The target is a tyrosine specific protein phosphatases domain-containing protein from Pseudomonadota.

Target sequence: MADWKIDSLTLPDSQARIGLCGCPGQSASLYRDLLRLRNWGARGLVTLIEDHEFELLGVTSLPREIEALGMRWWHLPIRDMDTPDASFEIRWQKGGQELRSLLGEGFSVALHCRGGKGRTGTIAARLLVELGSAPALAIERVRAVRPGSIETRAQEEFVHACKLA

Starting minibinder sequence: MSEEELRDERTERNYIRQIRRIIRENIALIRRFAREGDEERMREVVEVFPESLPEKIQEFIEFLEEVRERRRQ

Predicted complex (target, then binder):
Amino acid sequence: MADWKIDSLTLPDSQARIGLCGCPGQSASLYRDLLRLRNWGARGLVTLIEDHEFELLGVTSLPREIEALGMRWWHLPIRDMDTPDASFEIRWQKGGQELRSLLGEGFSVALHCRGGKGRTGTIAARLLVELGSAPALAIERVRAVRPGSIETRAQEEFVHACKLA
Amino acid sequence: MSEEELRDERTERNYIRQIRRIIRENIALIRRFAREGDEERMREVVEVFPESLPEKIQEFIEFLEEVRERRRQ
């Protein structure tokens, strides 16, 4: 079996889940991986890779293919091995609100970066904190479902600074 | 019925709805791509669908087992 999989974070008192995965289309075709996300129940996908990584990873068609499958798409780029910058925070004002609203309504979303661990785990933990989790617990839960997530001390510190939204 | 039991029943119905949706939508995709002659897309759906459905069923089974365990206590 390919190593690509969707790890699930459940939310308290909700059917909603946050999915964590690596970039789709690396070991199987992009369409097959996106269909797996749809079948998993994703209302949409958050892409955390930067613009240059689309070509590098061979997924320039991702926005078109996710739209064709009837899923929503958010592009919220973060530099590899790094934390959100000011530009990300501006985008998060709307994007984060939309994601939290969907999760609160019981809809699931998935997050990916390249490996699905550092940037993906950081934003997954951020969402848990913004929905009411203590930061340390959020980090523990993310790492429990996807070992190795949240790869740098800076990323850990970022999560600890996140607040209830 | 208790609040917990009502939530459990709602979650159960949601799992059943999701299982039905996976079956319906993936079969519809297979039929569509067969009509269009898009053999590559049809093959991709056929390969994914048999993996996705048992995965959702396993999630459902695990939920039912959790409910049973809670009610033993």

All structures here are modeled, and every effect on binding is a computed estimate that no experiment has tested.

The first step is I22T+R41V+V48D. In the binder's first helix, Ile22 rests against target Asn39. In its second, Arg41 lies on target Tyr31 and forms a salt bridge with Glu65, while Val48 nestles among target Arg32, Leu35 and Arg36. This form is predicted to perform far worse than the starting design. It cannot be placed on the target with confidence, so its contacts are unknown and no single swap can yet be blamed.

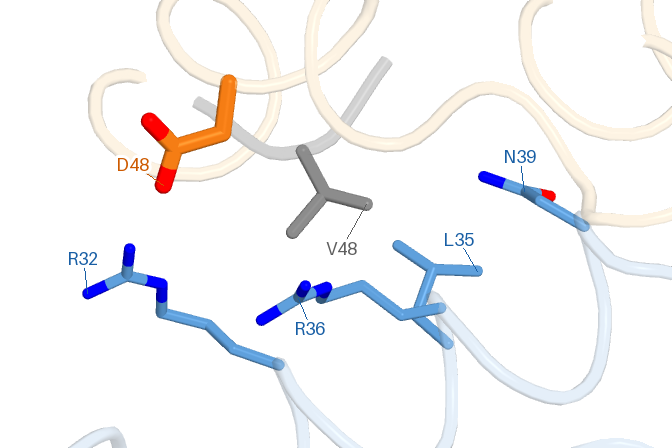
V48D, with the variant laid onto the earlier pose, shows the old side chain in gray, the new in orange, and target Arg32, Leu35, Arg36 and Asn39 in blue. The close-ups each come from a single predicted structure, whose polar contacts are dashed; some don't hold up in repeat predictions, and the text doesn't count them.

The next step makes V48D alone, replacing the valine that sits against target Arg32, Leu35 and Arg36. Predicted affinity falls sharply, again with no reliable placement, so this swap is sufficient for such a loss. Two arginines might seem to invite an acid, but the valine probably covers their aliphatic stems and the leucine, a setting in which a carboxylate would be costly to bury.

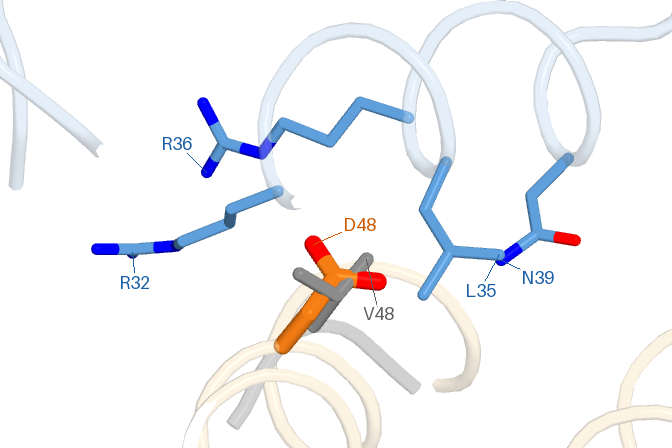
V48D is shown with target Arg32, Leu35, Arg36 and Asn39.

In R7I+E44L+E59L, binder Arg7 starts out grazing target Asp13, Glu44 hydrogen-bonds to target Ser29 and leans on Tyr31 and Arg32, and Glu59 pairs with target Arg17. The computed outcome is flat for binding, and the starting design remains the current lead. Leu44 keeps the packing without the hydrogen bond, while Ile7 and Leu59 find no lasting partner. Binder Arg21 and Ser52 also lose hydrogen bonds, but Asn14 gains one to target Gln15 and Glu51 pairs with target Arg32, which may offset the losses.

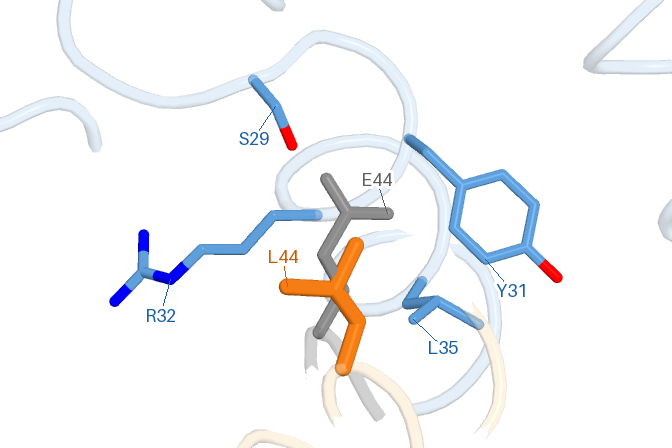
E44L is shown with target Ser29, Tyr31, Arg32 and Leu35.

E44K reverses the charge of that same binder glutamate beside target Ser29, Tyr31 and Arg32. In the model, the swap strongly disfavors binding. Lys44 lies against target Tyr31, Arg32 and Leu35 but has no bond to Ser29, and binder Glu47 loses its salt bridge to target Arg32 as Glu51 gains one. Since the leucine variant gave up the Ser29 bond without net cost, the likelier problem is a positive charge next to the target's arginine.

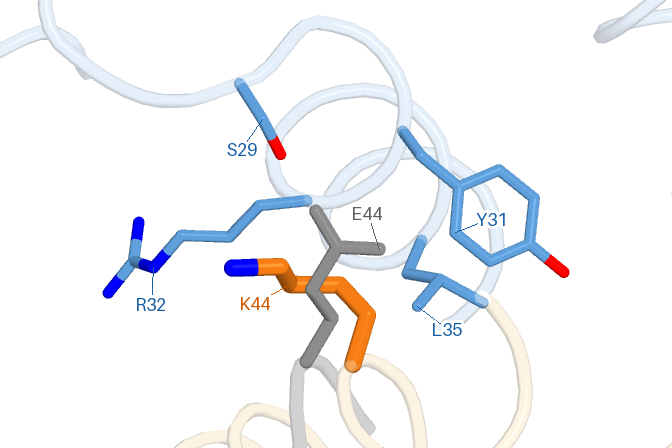
E44K is shown with target Ser29, Tyr31, Arg32 and Leu35.

E25F replaces a glutamate in the binder's first helix that forms a salt bridge with target Arg38. The phenylalanine form is predicted to perform better and becomes the current lead. Its ring settles against target Leu35, Arg38 and Leu69, while binder Arg21 moves away from Arg38, losing both a backbone hydrogen bond and a like-charge encounter. Binder Lys56 also loses a bond to the backbone of target Trp40. Covering the leucines plausibly repays more than these exposed polar contacts did.

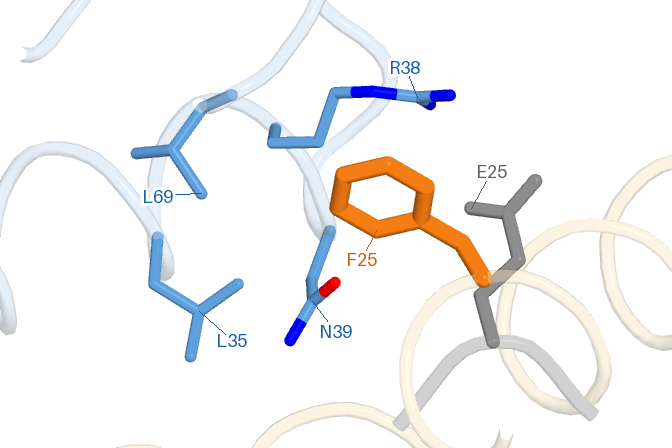
E25F is shown with target Leu35, Arg38, Asn39 and Leu69.

L29V+E47P+K56Q alters binder Leu29, which brushes target Tyr31, Leu35 and Leu69; Glu47, which pairs with target Arg32; and Lys56, which sits near the like-charged target Arg17. Modeled affinity drops steeply. Val29 only skims target Tyr31, Pro47 rests on Arg32, and Gln56 bonds to the backbone of Asn39 and Trp40. Binder Arg41 loses its bridge to target Glu65, and Glu44 shifts its packing toward target Ser29. A proline distorting the second helix is a reasonable suspect, although it is not tested alone.

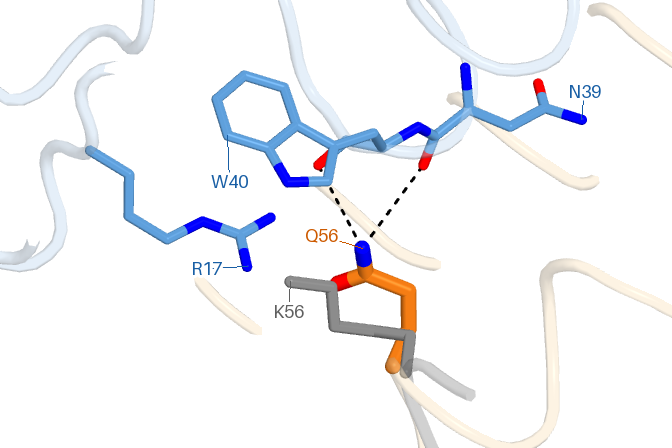
K56Q is shown with target Arg17, Asn39 and Trp40.

In T11R+M42L+P54A, only binder Thr11 begins in steady contact, against target Gln15; Met42 and Pro54 belong to the second helix. The computed outcome is positive for binding, and these swaps join E25F in the current lead. Arg11 merely grazes target Gln15 and the other new residues stay clear of the target, so contacts do not explain the gain. Replacing proline with alanine might steady the helix, but the credit belongs to the group.

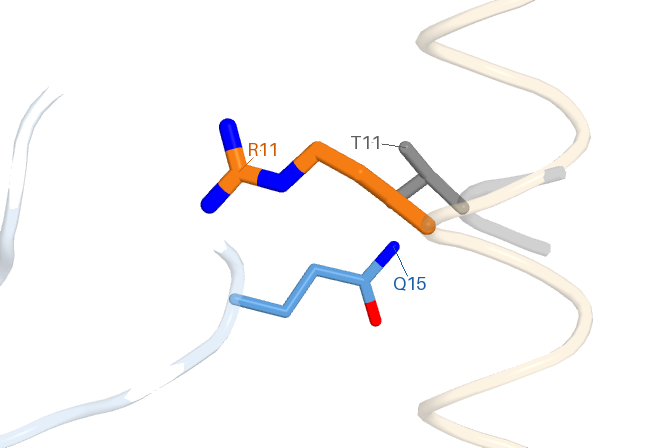
T11R is shown with target Gln15.

L6R+R17A+K56A changes binder Leu6 and Arg17, neither regularly touching the target, and Lys56, which lies near the target's own Arg17. Together the swaps have a neutral predicted influence on binding and are not kept. None of the new side chains holds a contact, though binder Leu29 now meets target Leu35. Removing the like-charge pairing brings no evident benefit, perhaps because water already screens it.

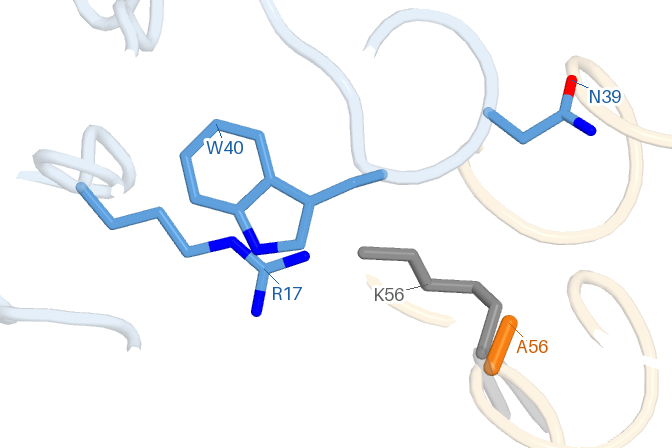
K56A is shown with target Arg17, Asn39 and Trp40.

The step R10A+E36A+R43Q removes charges from binder Arg10, which lightly touches target Gln15, and from Glu36 and Arg43, which have no regular partner on the target. This form is expected to perform on a par with the current lead, which stays. Ala10 still brushes target Gln15 and the others remain out of contact, suggesting that these charges contribute little.

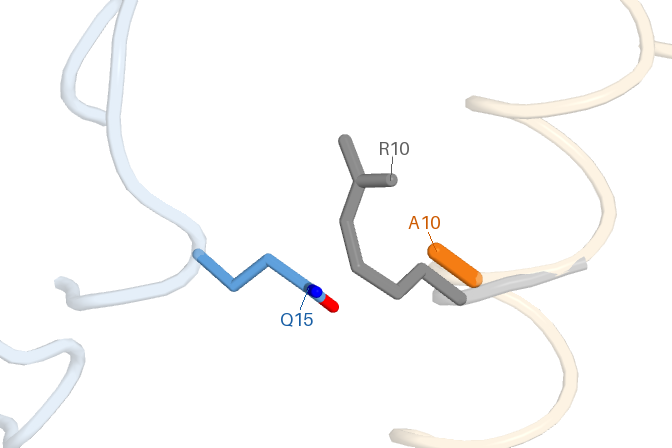
R10A is shown with target Gln15.

R43Q is then made alone, at a second-helix position where the binder's arginine has no steady hold on the target. Predicted affinity holds, and the swap is set aside. The glutamine does not engage the target either, as befits a position outside the interface.

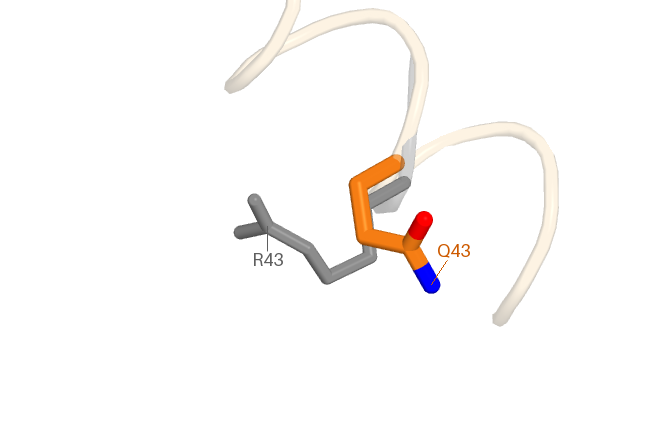
R43Q is shown with no target residue close enough to draw.

Q18K+V46T+E69A involves binder Gln18, in faint contact with target Trp40, and Val46 and Glu69, both clear of the target. The computed result is level with the current lead, which is retained. Lys18 skims target Gln15 instead, and Thr46 and Ala69 add no contact. Binder Lys56 regains its backbone bond to target Trp40 while Phe25 slips off target Leu35, changes that may roughly cancel.

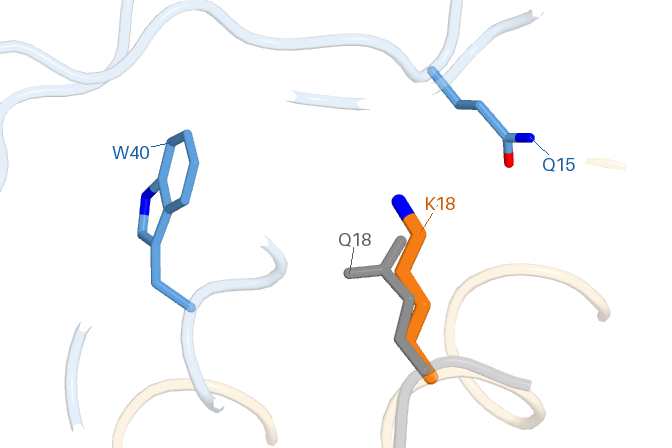
Q18K is shown with target Gln15 and Trp40.

R11I+F25E+F33H acts along the binder's first helix, where Arg11 grazes target Gln15, Phe25 covers target Leu35, Arg38 and Leu69, and Phe33 lies against target Tyr31. The modeled effect on binding is neutral, and the current lead stands. Ile11 presses on target Gln15, Glu25 restores the bridge to Arg38, and His33 hydrogen-bonds to Tyr31. Binder Arg21 bonds to the backbone of target Arg38 and Asn39, and Leu29 reaches target Leu69. These gains may compensate for losing the ring at 25, which appears helpful but replaceable.

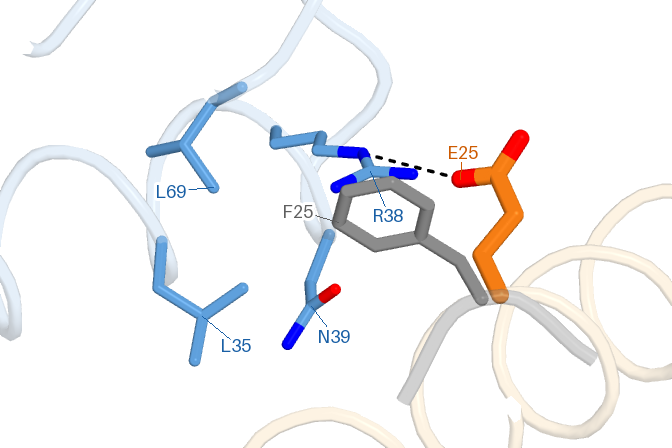
F25E is shown with target Leu35, Arg38, Asn39 and Leu69.

R7K exchanges one basic residue for another early in the binder's first helix, where Arg7 has no persistent target contact. The lysine form is predicted to match the current lead and is not adopted. Lys7 does form a salt bridge with target Asp13, but an ion pair at the rim probably gains little over leaving both charges in water.

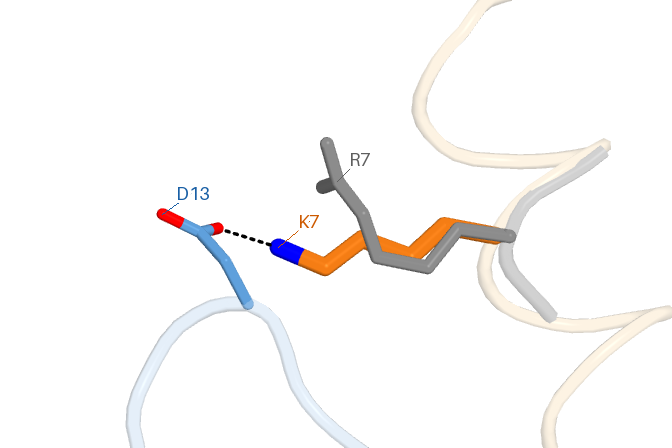
R7K is shown with target Asp13.

In R11Q+F49Y+E59A, binder Arg11 and Phe49 begin in slight contact with target Gln15 and Asn39, respectively, and Glu59 is paired with target Arg17. Expected affinity is essentially unchanged, as is the current lead. Gln11 and Tyr49 keep the light contacts, Ala59 loses the bridge, and both Arg43 and Glu44 of the binder approach target Arg32, the latter forming a salt bridge. As with E59L, the pairing with target Arg17 seems dispensable.

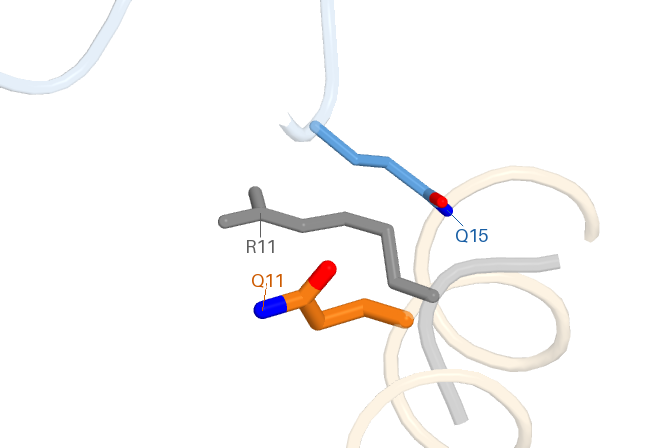
R11Q is shown with target Gln15.

N14I+S52A+E59Q replaces binder Asn14, hydrogen-bonded to target Gln15; Ser52, hydrogen-bonded to target Asn39; and Glu59, paired with target Arg17. The computed outcome is strongly negative for binding. Ile14 and Ala52 still touch their partners but lose the bonds, and Gln59 only grazes target Arg17. Binder Ile22 also leaves target Asn39, and Arg41 parts from target Glu65. Because other swaps at 59 were tolerated, the combined loss of polar anchors at 14 and 52 is the likelier cause.

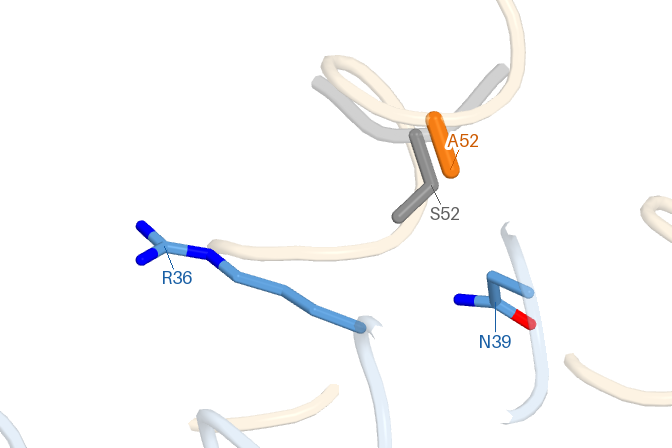
S52A is shown with target Arg36 and Asn39.

I22M+R41M+E51G changes binder Ile22, against target Asn39; Arg41, on target Tyr31 and paired with Glu65; and Glu51, now paired with target Arg32. The model indicates that this combination heavily disfavors binding, and it yields no trustworthy arrangement of the complex. Methionine and glycine cannot make the salt bridges, and glycine may loosen the helix, but the individual contributions remain unresolved.

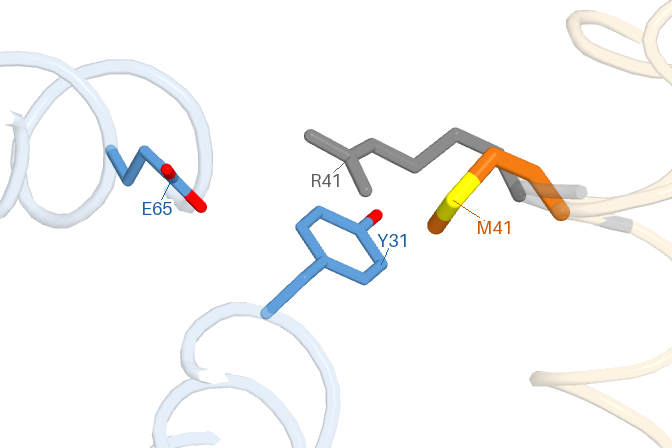
R41M is shown with target Tyr31 and Glu65, the variant laid onto the earlier design's pose.

N14K+E44Y+K56D alters binder Asn14, bonded to target Gln15; Glu44, bonded to target Ser29 and resting on Tyr31; and Lys56, near target Arg17. This form is predicted to perform much worse than the current lead. Lys14 touches target Gln15 without the hydrogen bond, Tyr44 keeps the Ser29 bond and spreads over Tyr31 and Arg32, and Asp56 brushes Asn39 without pairing with Arg17. Binder Phe25 loses target Leu35. The missing bond at 14 or the bulk at 44 may be responsible, but neither is isolated.

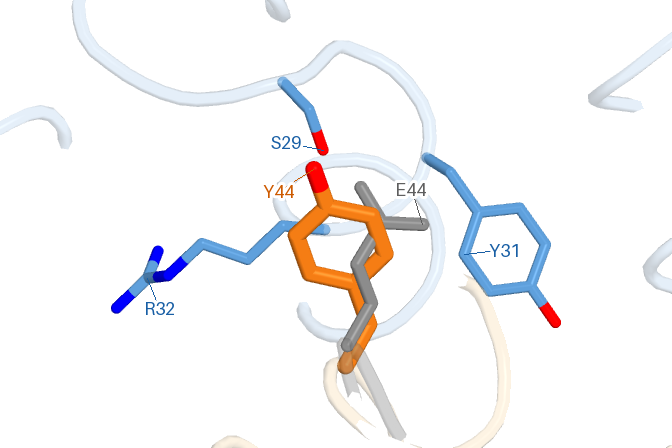
E44Y is shown with target Ser29, Tyr31 and Arg32.

The best design overall carries T11R+E25F+M42L+P54A. It has a confidently modeled interface and is predicted to bind far better than the starting design.

Final sequence: MSEEELRDERRERNYIRQIRRIIRFNIALIRRFAREGDEERLREVVEVFPESLAEKIQEFIEFLEEVRERRRQ

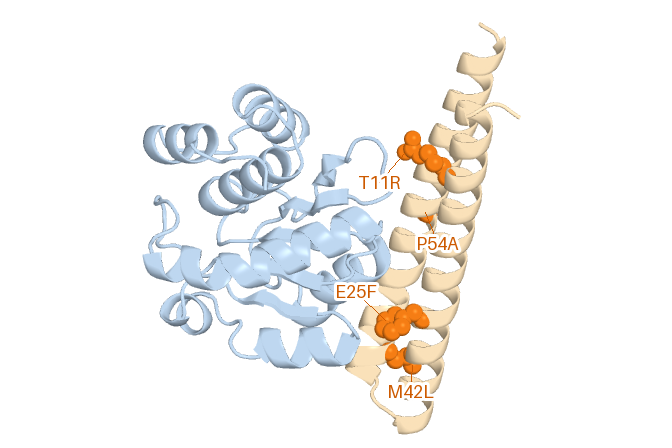
The final complex shows the target in pale blue, the binder in pale orange, and side chains that differ from the start as orange spheres.

The predictions favor a binder that covers the target helix running from Tyr31 to Asn39 with nonpolar side chains and secures its margins with polar ones. At the center, binder Val48 and Val45 supply compact hydrophobic contact with target Leu35. Phenylalanine at binder position 25 extends the cover to target Arg38 and Leu69, although glutamate can serve alongside other changes, and binder Phe33 and Ile22 meet target Tyr31 and Asn39.

Around this center, the favored design hydrogen-bonds to target Asn39 through Asn26 and Ser52, to target Gln15 through Asn14, and to target Ser29 through Glu44. Binder Arg41 pairs with target Glu65, and Glu51 with target Arg32. The evidence for keeping Asn14, Ile22, Arg41, Glu51 and Ser52 comes only from grouped swaps, and Asn26 and Val45 are never varied.

The clearest predicted liabilities are an aspartate at binder position 48 and a lysine at 44, with proline or glycine in the second helix a more tentative risk. Peripheral salt bridges to target Asp13 and Arg17 appear to offer little, whereas swaps that add no contact can, as a group, still improve predicted binding.